# Mutational analysis of a minibinder against linear gramicidin synthase subunit D

The target was a sequence from *Streptomyces* linear gramicidin synthase subunit D.

Target sequence: MESEMLALVARIWRDVLAVETIEPTDDFFELGGHSLLGSQVLARLGKETGARLSLRLFAECPTLESFAHAVDAEVRAGRR

Starting binder: MDFNVDKSLPREEQILFVLRLMAAISEGFLPKLGYMISEAEKIKSKKEKREAIEEIYYFIKLYAGDVKRGLDVLKKLLQ

Backbone model:
Amino acid sequence: MESEMLALVARIWRDVLAVETIEPTDDFFELGGHSLLGSQVLARLGKETGARLSLRLFAECPTLESFAHAVDAEVRAGRR
Amino acid sequence: MDFNVDKSLPREEQILFVLRLMAAISEGFLPKLGYMISEAEKIKSKKEKREAIEEIYYFIKLYAGDVKRGLDVLKKLLQ
């Protein structure tokens, strides 16, 4: 996973969740995230990356690092 | 999981905060669900319609998780 993707996702999570710091192992929902905020994160990432991203990513990958990895995989798949 | 409840509040105020947050999430859920269903119904492509329906499934699944987390917090506060 590219460090640039982790930094992008972390920035968006911090903005949407209104938290100052976040660790790679932090869970979106444990930080106060919920389904509506998750939708906002995906909308912003879609604009930034051009990828079509699904709420499935939050369902299956709720930590910052697992989510960022899944997003990176989706972006790479869409570049084919 | 604590929904970012301010633990310095009296317990009754923590309960009300969680209840208000759960209500706000639910209030946003139904209109968005209805919109997603309406958009899916307009799709002609079988593949794209299936993808839209799957997105609805995940939206519902995440909302169910929101409810479960809220109930777990409330259960602890009511003990």

All structures and effects on binding described here were predicted by computation, and none was measured.

## 1. K44E and K61L

The variant carrying K44E and K61L was superior by the score to the starting design and became the incumbent. Binder position 44, in a loop, had no lasting target contact before or after, while Leu61 in helix 2 grazed target Ala59, which Lys61 had not engaged. Binder Met1 stopped packing against target Phe29 and Glu30. These contacts did little to explain the gain.

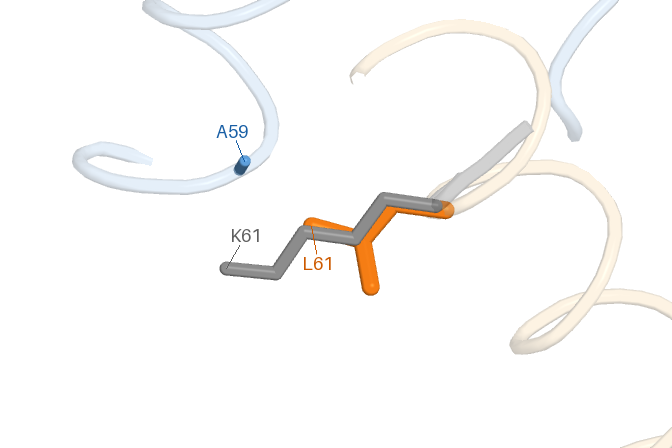
The K61L site, with the old side chain in gray, the new one in orange and target Ala59 in blue. The close-ups each come from a single predicted structure, whose polar contacts are dashed; the text goes by what most predictions agree on, which may be fewer bonds.

## 2. E55S and L62Y

Combining E55S with L62Y gave a variant far inferior by the score. In the incumbent's helix 2, Glu55 hydrogen-bonded to target Ser54 and the Leu55 backbone, and Leu62 lay against target Ser35, Leu55, Phe58 and Ala59. The variant could not be placed reliably on the target. Serine may have been too short, or tyrosine too bulky.

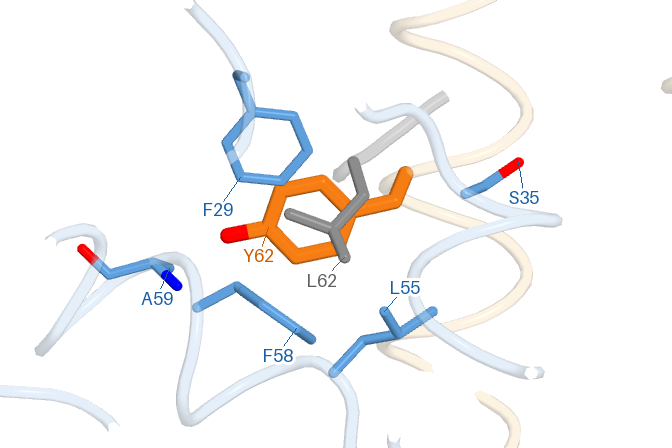
L62Y with target Phe29, Ser35, Leu55, Phe58 and Ala59.

## 3. L21K

On its own, L21K proved superior by the score and was carried forward. Neither side chain at this helix 1 position made steady contact with the target, and binder Asn4 lost its hydrogen bond to the target Leu31 backbone. The contacts left the improvement unexplained, although a longer-range effect of the added charge was possible.

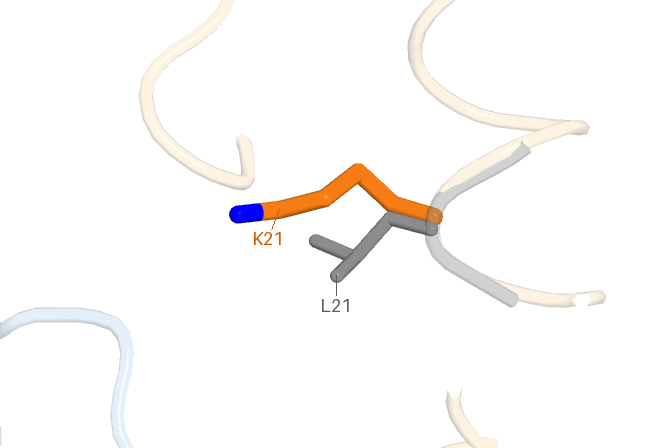
The L21K site, with no target residue near enough to be drawn.

## 4. M1N and F59Y

With M1N and F59Y, the design was far inferior to the incumbent by the score. Binder Phe59, in helix 2, had rested against target Ser35, Leu36 and Leu55; tyrosine lost Leu36, perhaps because its hydroxyl suited the nonpolar patch poorly. Loop position 1 touched the target only lightly in either form. Binder Glu51 also lost a salt bridge to target Arg52, and binder Leu62 parted from target Ser35 and Phe58.

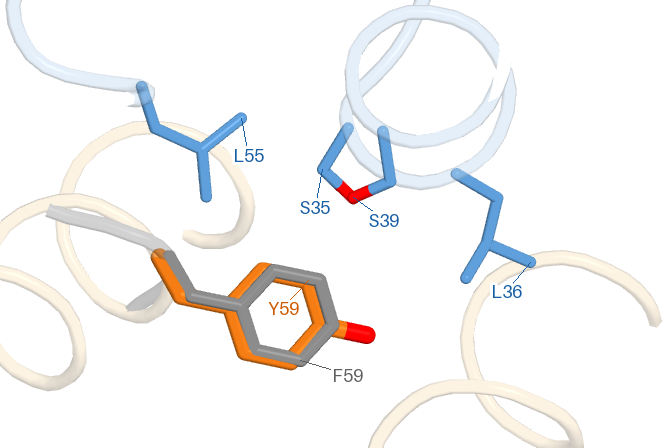
F59Y beside target Ser35, Leu36, Ser39 and Leu55.

## 5. M1S and L62A

The pairing of M1S and L62A was inferior by the score, by a wide margin. The incumbent's Leu62 reached target Phe29, Ser35, Leu55, Phe58 and Ala59, whereas alanine retained only Ser35, probably leaving a largely hydrophobic site underfilled. Binder Glu55, Tyr58 and Phe59 also lost some packing, although the new Ser1 settled against target Glu30.

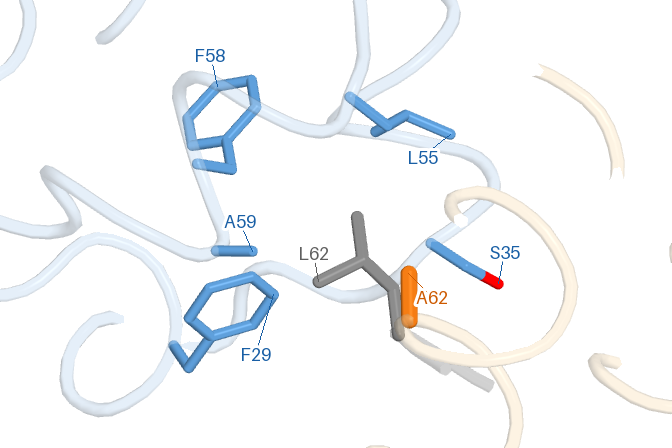
L62A among target Phe29, Ser35, Leu55, Phe58 and Ala59.

## 6. I25Q and D66E

Together, I25Q and D66E were greatly inferior by the score. Binder Gln25, in helix 1, still met target His34, and Glu66, in helix 2, preserved aspartate's hydrogen bonds to the side chain and backbone of target Ser35. Binder Leu62 lost target Ser35, while binder Lys32 gained target Leu36. Such modest changes did not account for so large a decline.

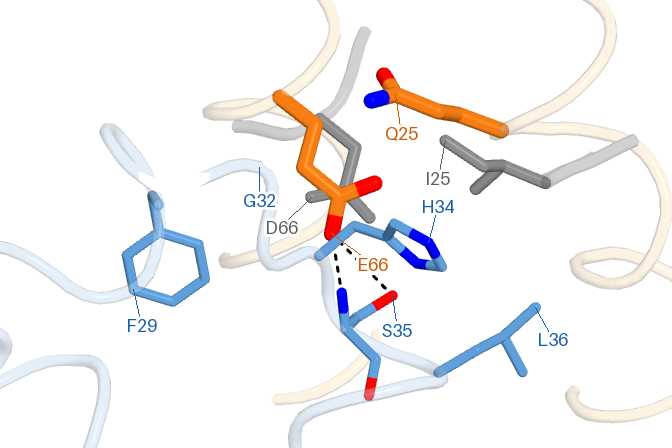
D66E and I25Q near target His34, Ser35 and Leu36.

## 7. L62W

The single mutation L62W left the design far inferior by the score. Leucine had fitted among target Phe29, Ser35, Leu55, Phe58 and Ala59, but tryptophan yielded no dependable model of the complex. The indole ring was probably too large. Taken with the tyrosine and alanine variants, this suggested a site with a narrow tolerance for size.

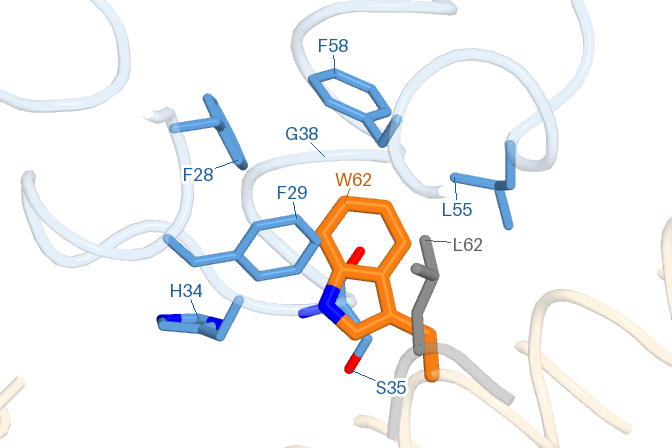
L62W with target residues including Phe29, Ser35, Leu55 and Phe58.

## 8. F29L and F59H

A binder bearing F29L and F59H was inferior by the score. Its position 29, in helix 1, only brushed target Leu36 with either side chain. His59 kept target Leu55 but gave up Ser35 and Leu36, and binder Glu55 and Leu62 lost packing too. The smaller, more polar ring was the likelier cause, although it was not tested alone.

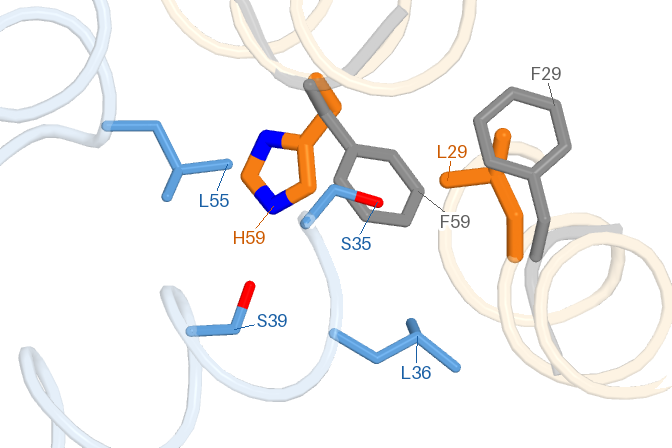
F59H and F29L with target Ser35, Leu36, Ser39 and Leu55.

## 9. D2E and G34S

Introducing D2E and G34S produced a variant superior by the score, which replaced the incumbent. In the binder's N-terminal loop, Asp2 had lacked a stable partner, whereas Glu2 lay against target Glu30. Its extra methylene may have supplied the reach, though two acidic residues could not form a salt bridge. Binder position 34, in helix 1, had no persistent contact in either form, but its contribution could not be excluded.

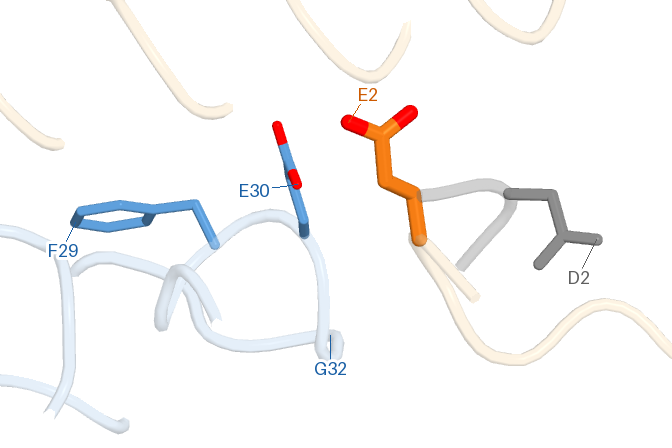
D2E beside target Phe29, Glu30 and Gly32.

## 10. E2K and K32T

The E2K and K32T variant was, by the score, far inferior to the new incumbent. Binder Lys2 merely skimmed target Phe29, Glu30 and Gly32, losing the closer contact with Glu30 despite its complementary charge. In helix 1, Lys32 had lightly touched target Leu36 and Ser39, and threonine grazed only Leu36. These peripheral losses explained the size of the decline poorly.

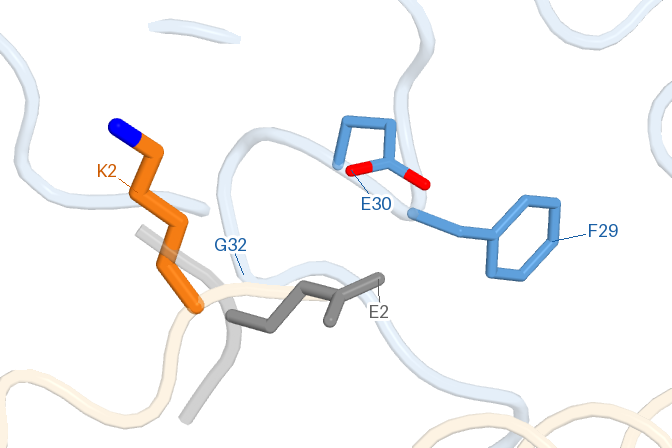
E2K with target Phe29, Glu30 and Gly32.

## 11. N4L and K21L

N4L, combined with the reversion K21L, was inferior by the score. Binder loop position 4 exchanged a faint contact with target Leu31 for packing against Gly32, and binder Phe3 gained target Val19 and Leu31. Position 21 lost a slight contact with target His34. Because lysine there had helped on its own, its removal plausibly outweighed any benefit from the added packing.

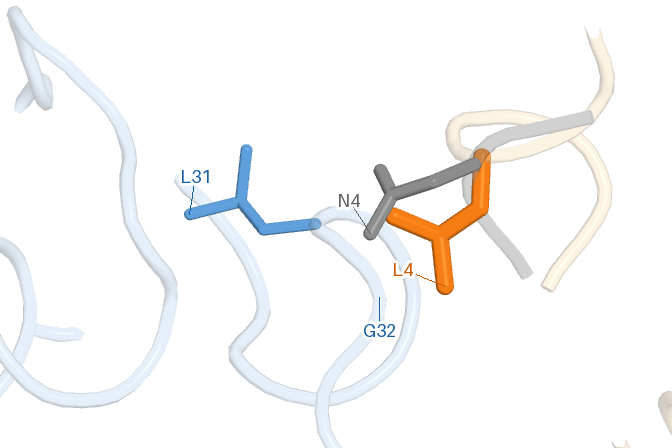
N4L next to target Leu31 and Gly32.

## 12. F59Y

Tested alone, F59Y was inferior by the score. As in variant 4, tyrosine held target Ser35 and Leu55 but lost Leu36. Here the penalty could be assigned to a single added hydroxyl, and, with the histidine variant, it implied that the target's leucines favored a wholly nonpolar ring.

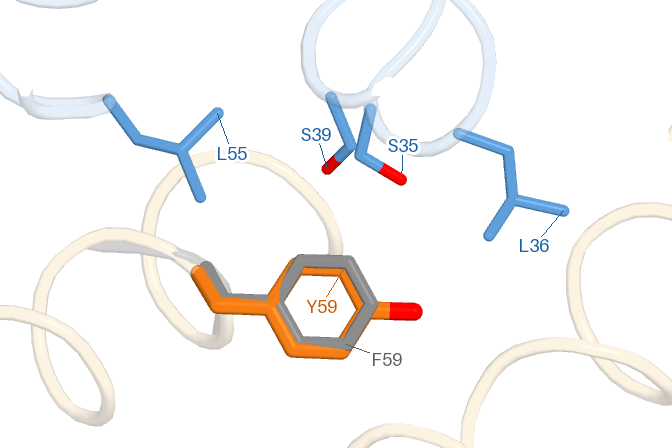
The F59Y site with target Ser35, Leu36, Ser39 and Leu55.

## 13. E55H and D66T

The mutations E55H and D66T made the design far inferior by the score. Binder His55 preserved the packing and the hydrogen bond to the target Leu55 backbone, but not the bond to Ser54. Thr66 remained against target His34 and lost Ser35 altogether. Binder Lys32 and Leu62 gained target Leu36 and Phe29, respectively, which apparently could not offset the missing hydrogen bonds.

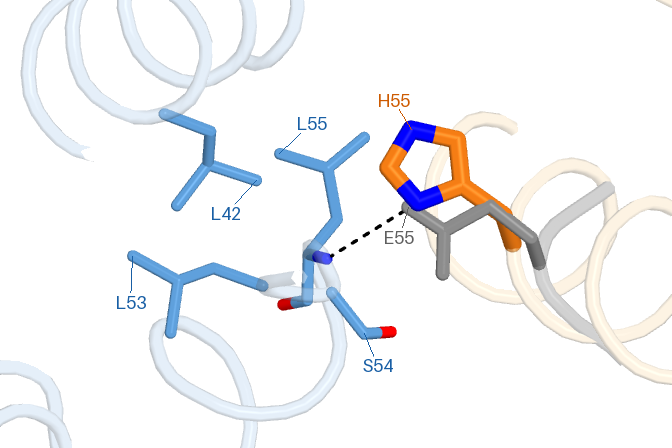
E55H with target Leu42, Leu53, Ser54 and Leu55.

## 14. E2N and Y58Q

For E2N with Y58Q, the result was inferior by the score. Binder Tyr58, in helix 2, had spanned target Leu55, Arg56 and Ala59, while glutamine, lacking the broad ring, reached only Arg56. Asn2 made just glancing contacts around target Glu30. Binder Glu55 lost packing with target Leu55, and Leu62 traded target Ala59 for Phe29. Either mutation could have been responsible.

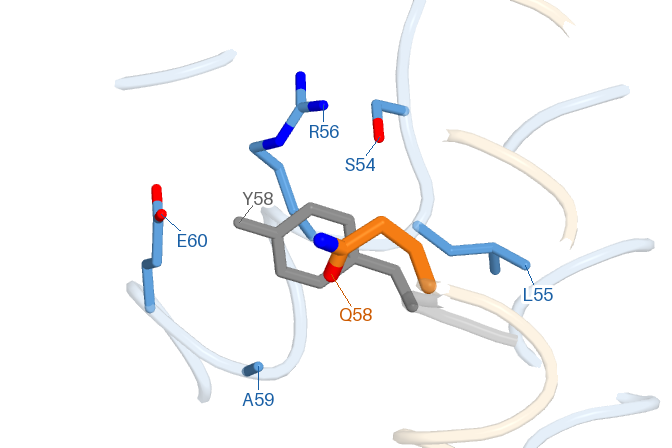
Y58Q with target residues including Leu55, Arg56 and Ala59.

## 15. D66V and R69L

The double mutation D66V and R69L was greatly inferior by the score. Binder Val66 kept target His34, but its side chain could not hydrogen-bond to Ser35. In the same helix, Arg69 had leaned on target Phe29, where leucine found no lasting contact. Binder Lys32 and Leu62 gained packing as in variant 13, and the shared loss of the Ser35 bonds again offered a plausible cause.

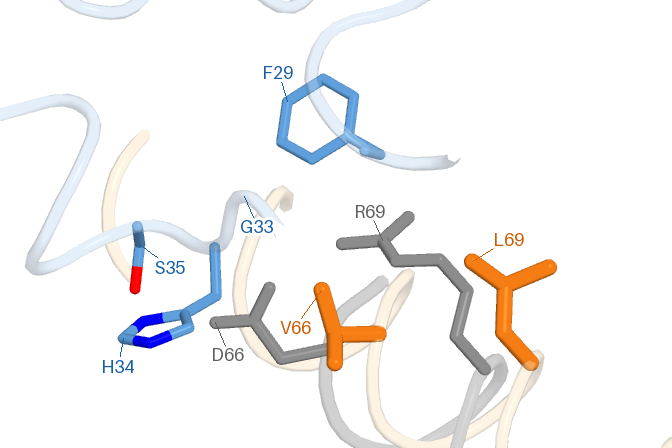
D66V and R69L with target Phe29, Gly33, His34 and Ser35.

## 16. E2K and I25Y

Pairing E2K with I25Y yielded a design far inferior by the score. Binder Tyr25 kept target His34, added Leu36 and hydrogen-bonded to Ser35, while binder Met1 gained backbone hydrogen bonds to target Phe29 and Gly33. However, binder Asp66 lost its packing against target Ser35, possibly through crowding, and position 2 shifted from target Glu30 to Gly32. Since E2K also appeared in variant 10, tyrosine alone could not be blamed.

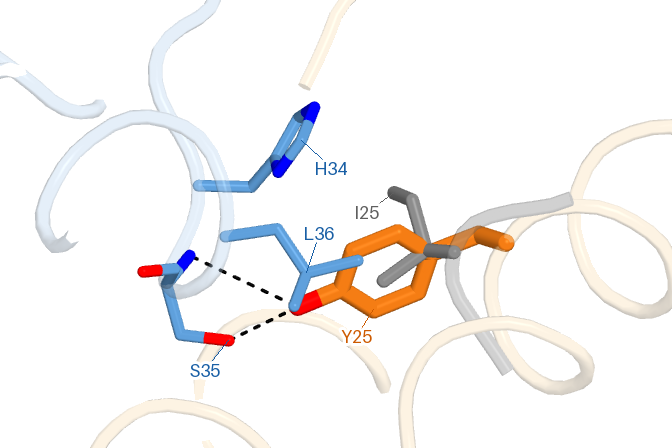
I25Y beside target His34, Ser35 and Leu36.

## The resulting design and the target's preferences

The best design was variant 9, which carried D2E, L21K, G34S, K44E and K61L. It was far superior to the start by the score, and its interface was predicted with confidence.

Final binder: MEFNVDKSLPREEQILFVLRKMAAISEGFLPKLSYMISEAEKIESKKEKREAIEEIYYFILLYAGDVKRGLDVLKKLLQ

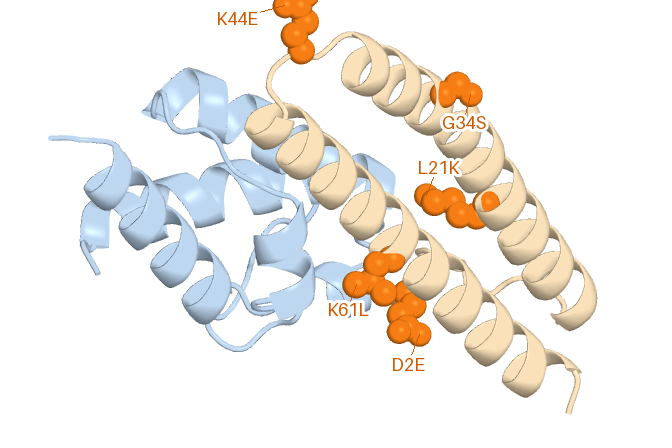
The whole final complex, with the target in pale blue, the binder in pale orange and side chains differing from the start as orange spheres.

The predictions favored an interface carried by binder helix 2. At its center were a medium-sized aliphatic residue, Leu62, against target Ser35, Leu55 and Ala59; a nonpolar ring, Phe59, against target Leu36 and Leu55; and a broad aromatic, Tyr58, across target Leu55, Arg56 and Ala59. Carboxylates flanked this patch, with Glu55 hydrogen-bonding to target Ser54 and the Leu55 backbone, and the shorter Asp66 to target Ser35. Binder Ile25 and Arg69 covered target His34 and Phe29, respectively. Among these positions, only 59 and 62 were tested by single mutations.

The predictions disfavored variants that resized Leu62, added polarity at 59, removed the ring at 58, replaced Ile25 or either flanking carboxylate, or placed lysine at 2, even when new contacts appeared. They favored preserving the central contacts and adjusting the periphery, with lysine at 21 and, less certainly, glutamate at 2.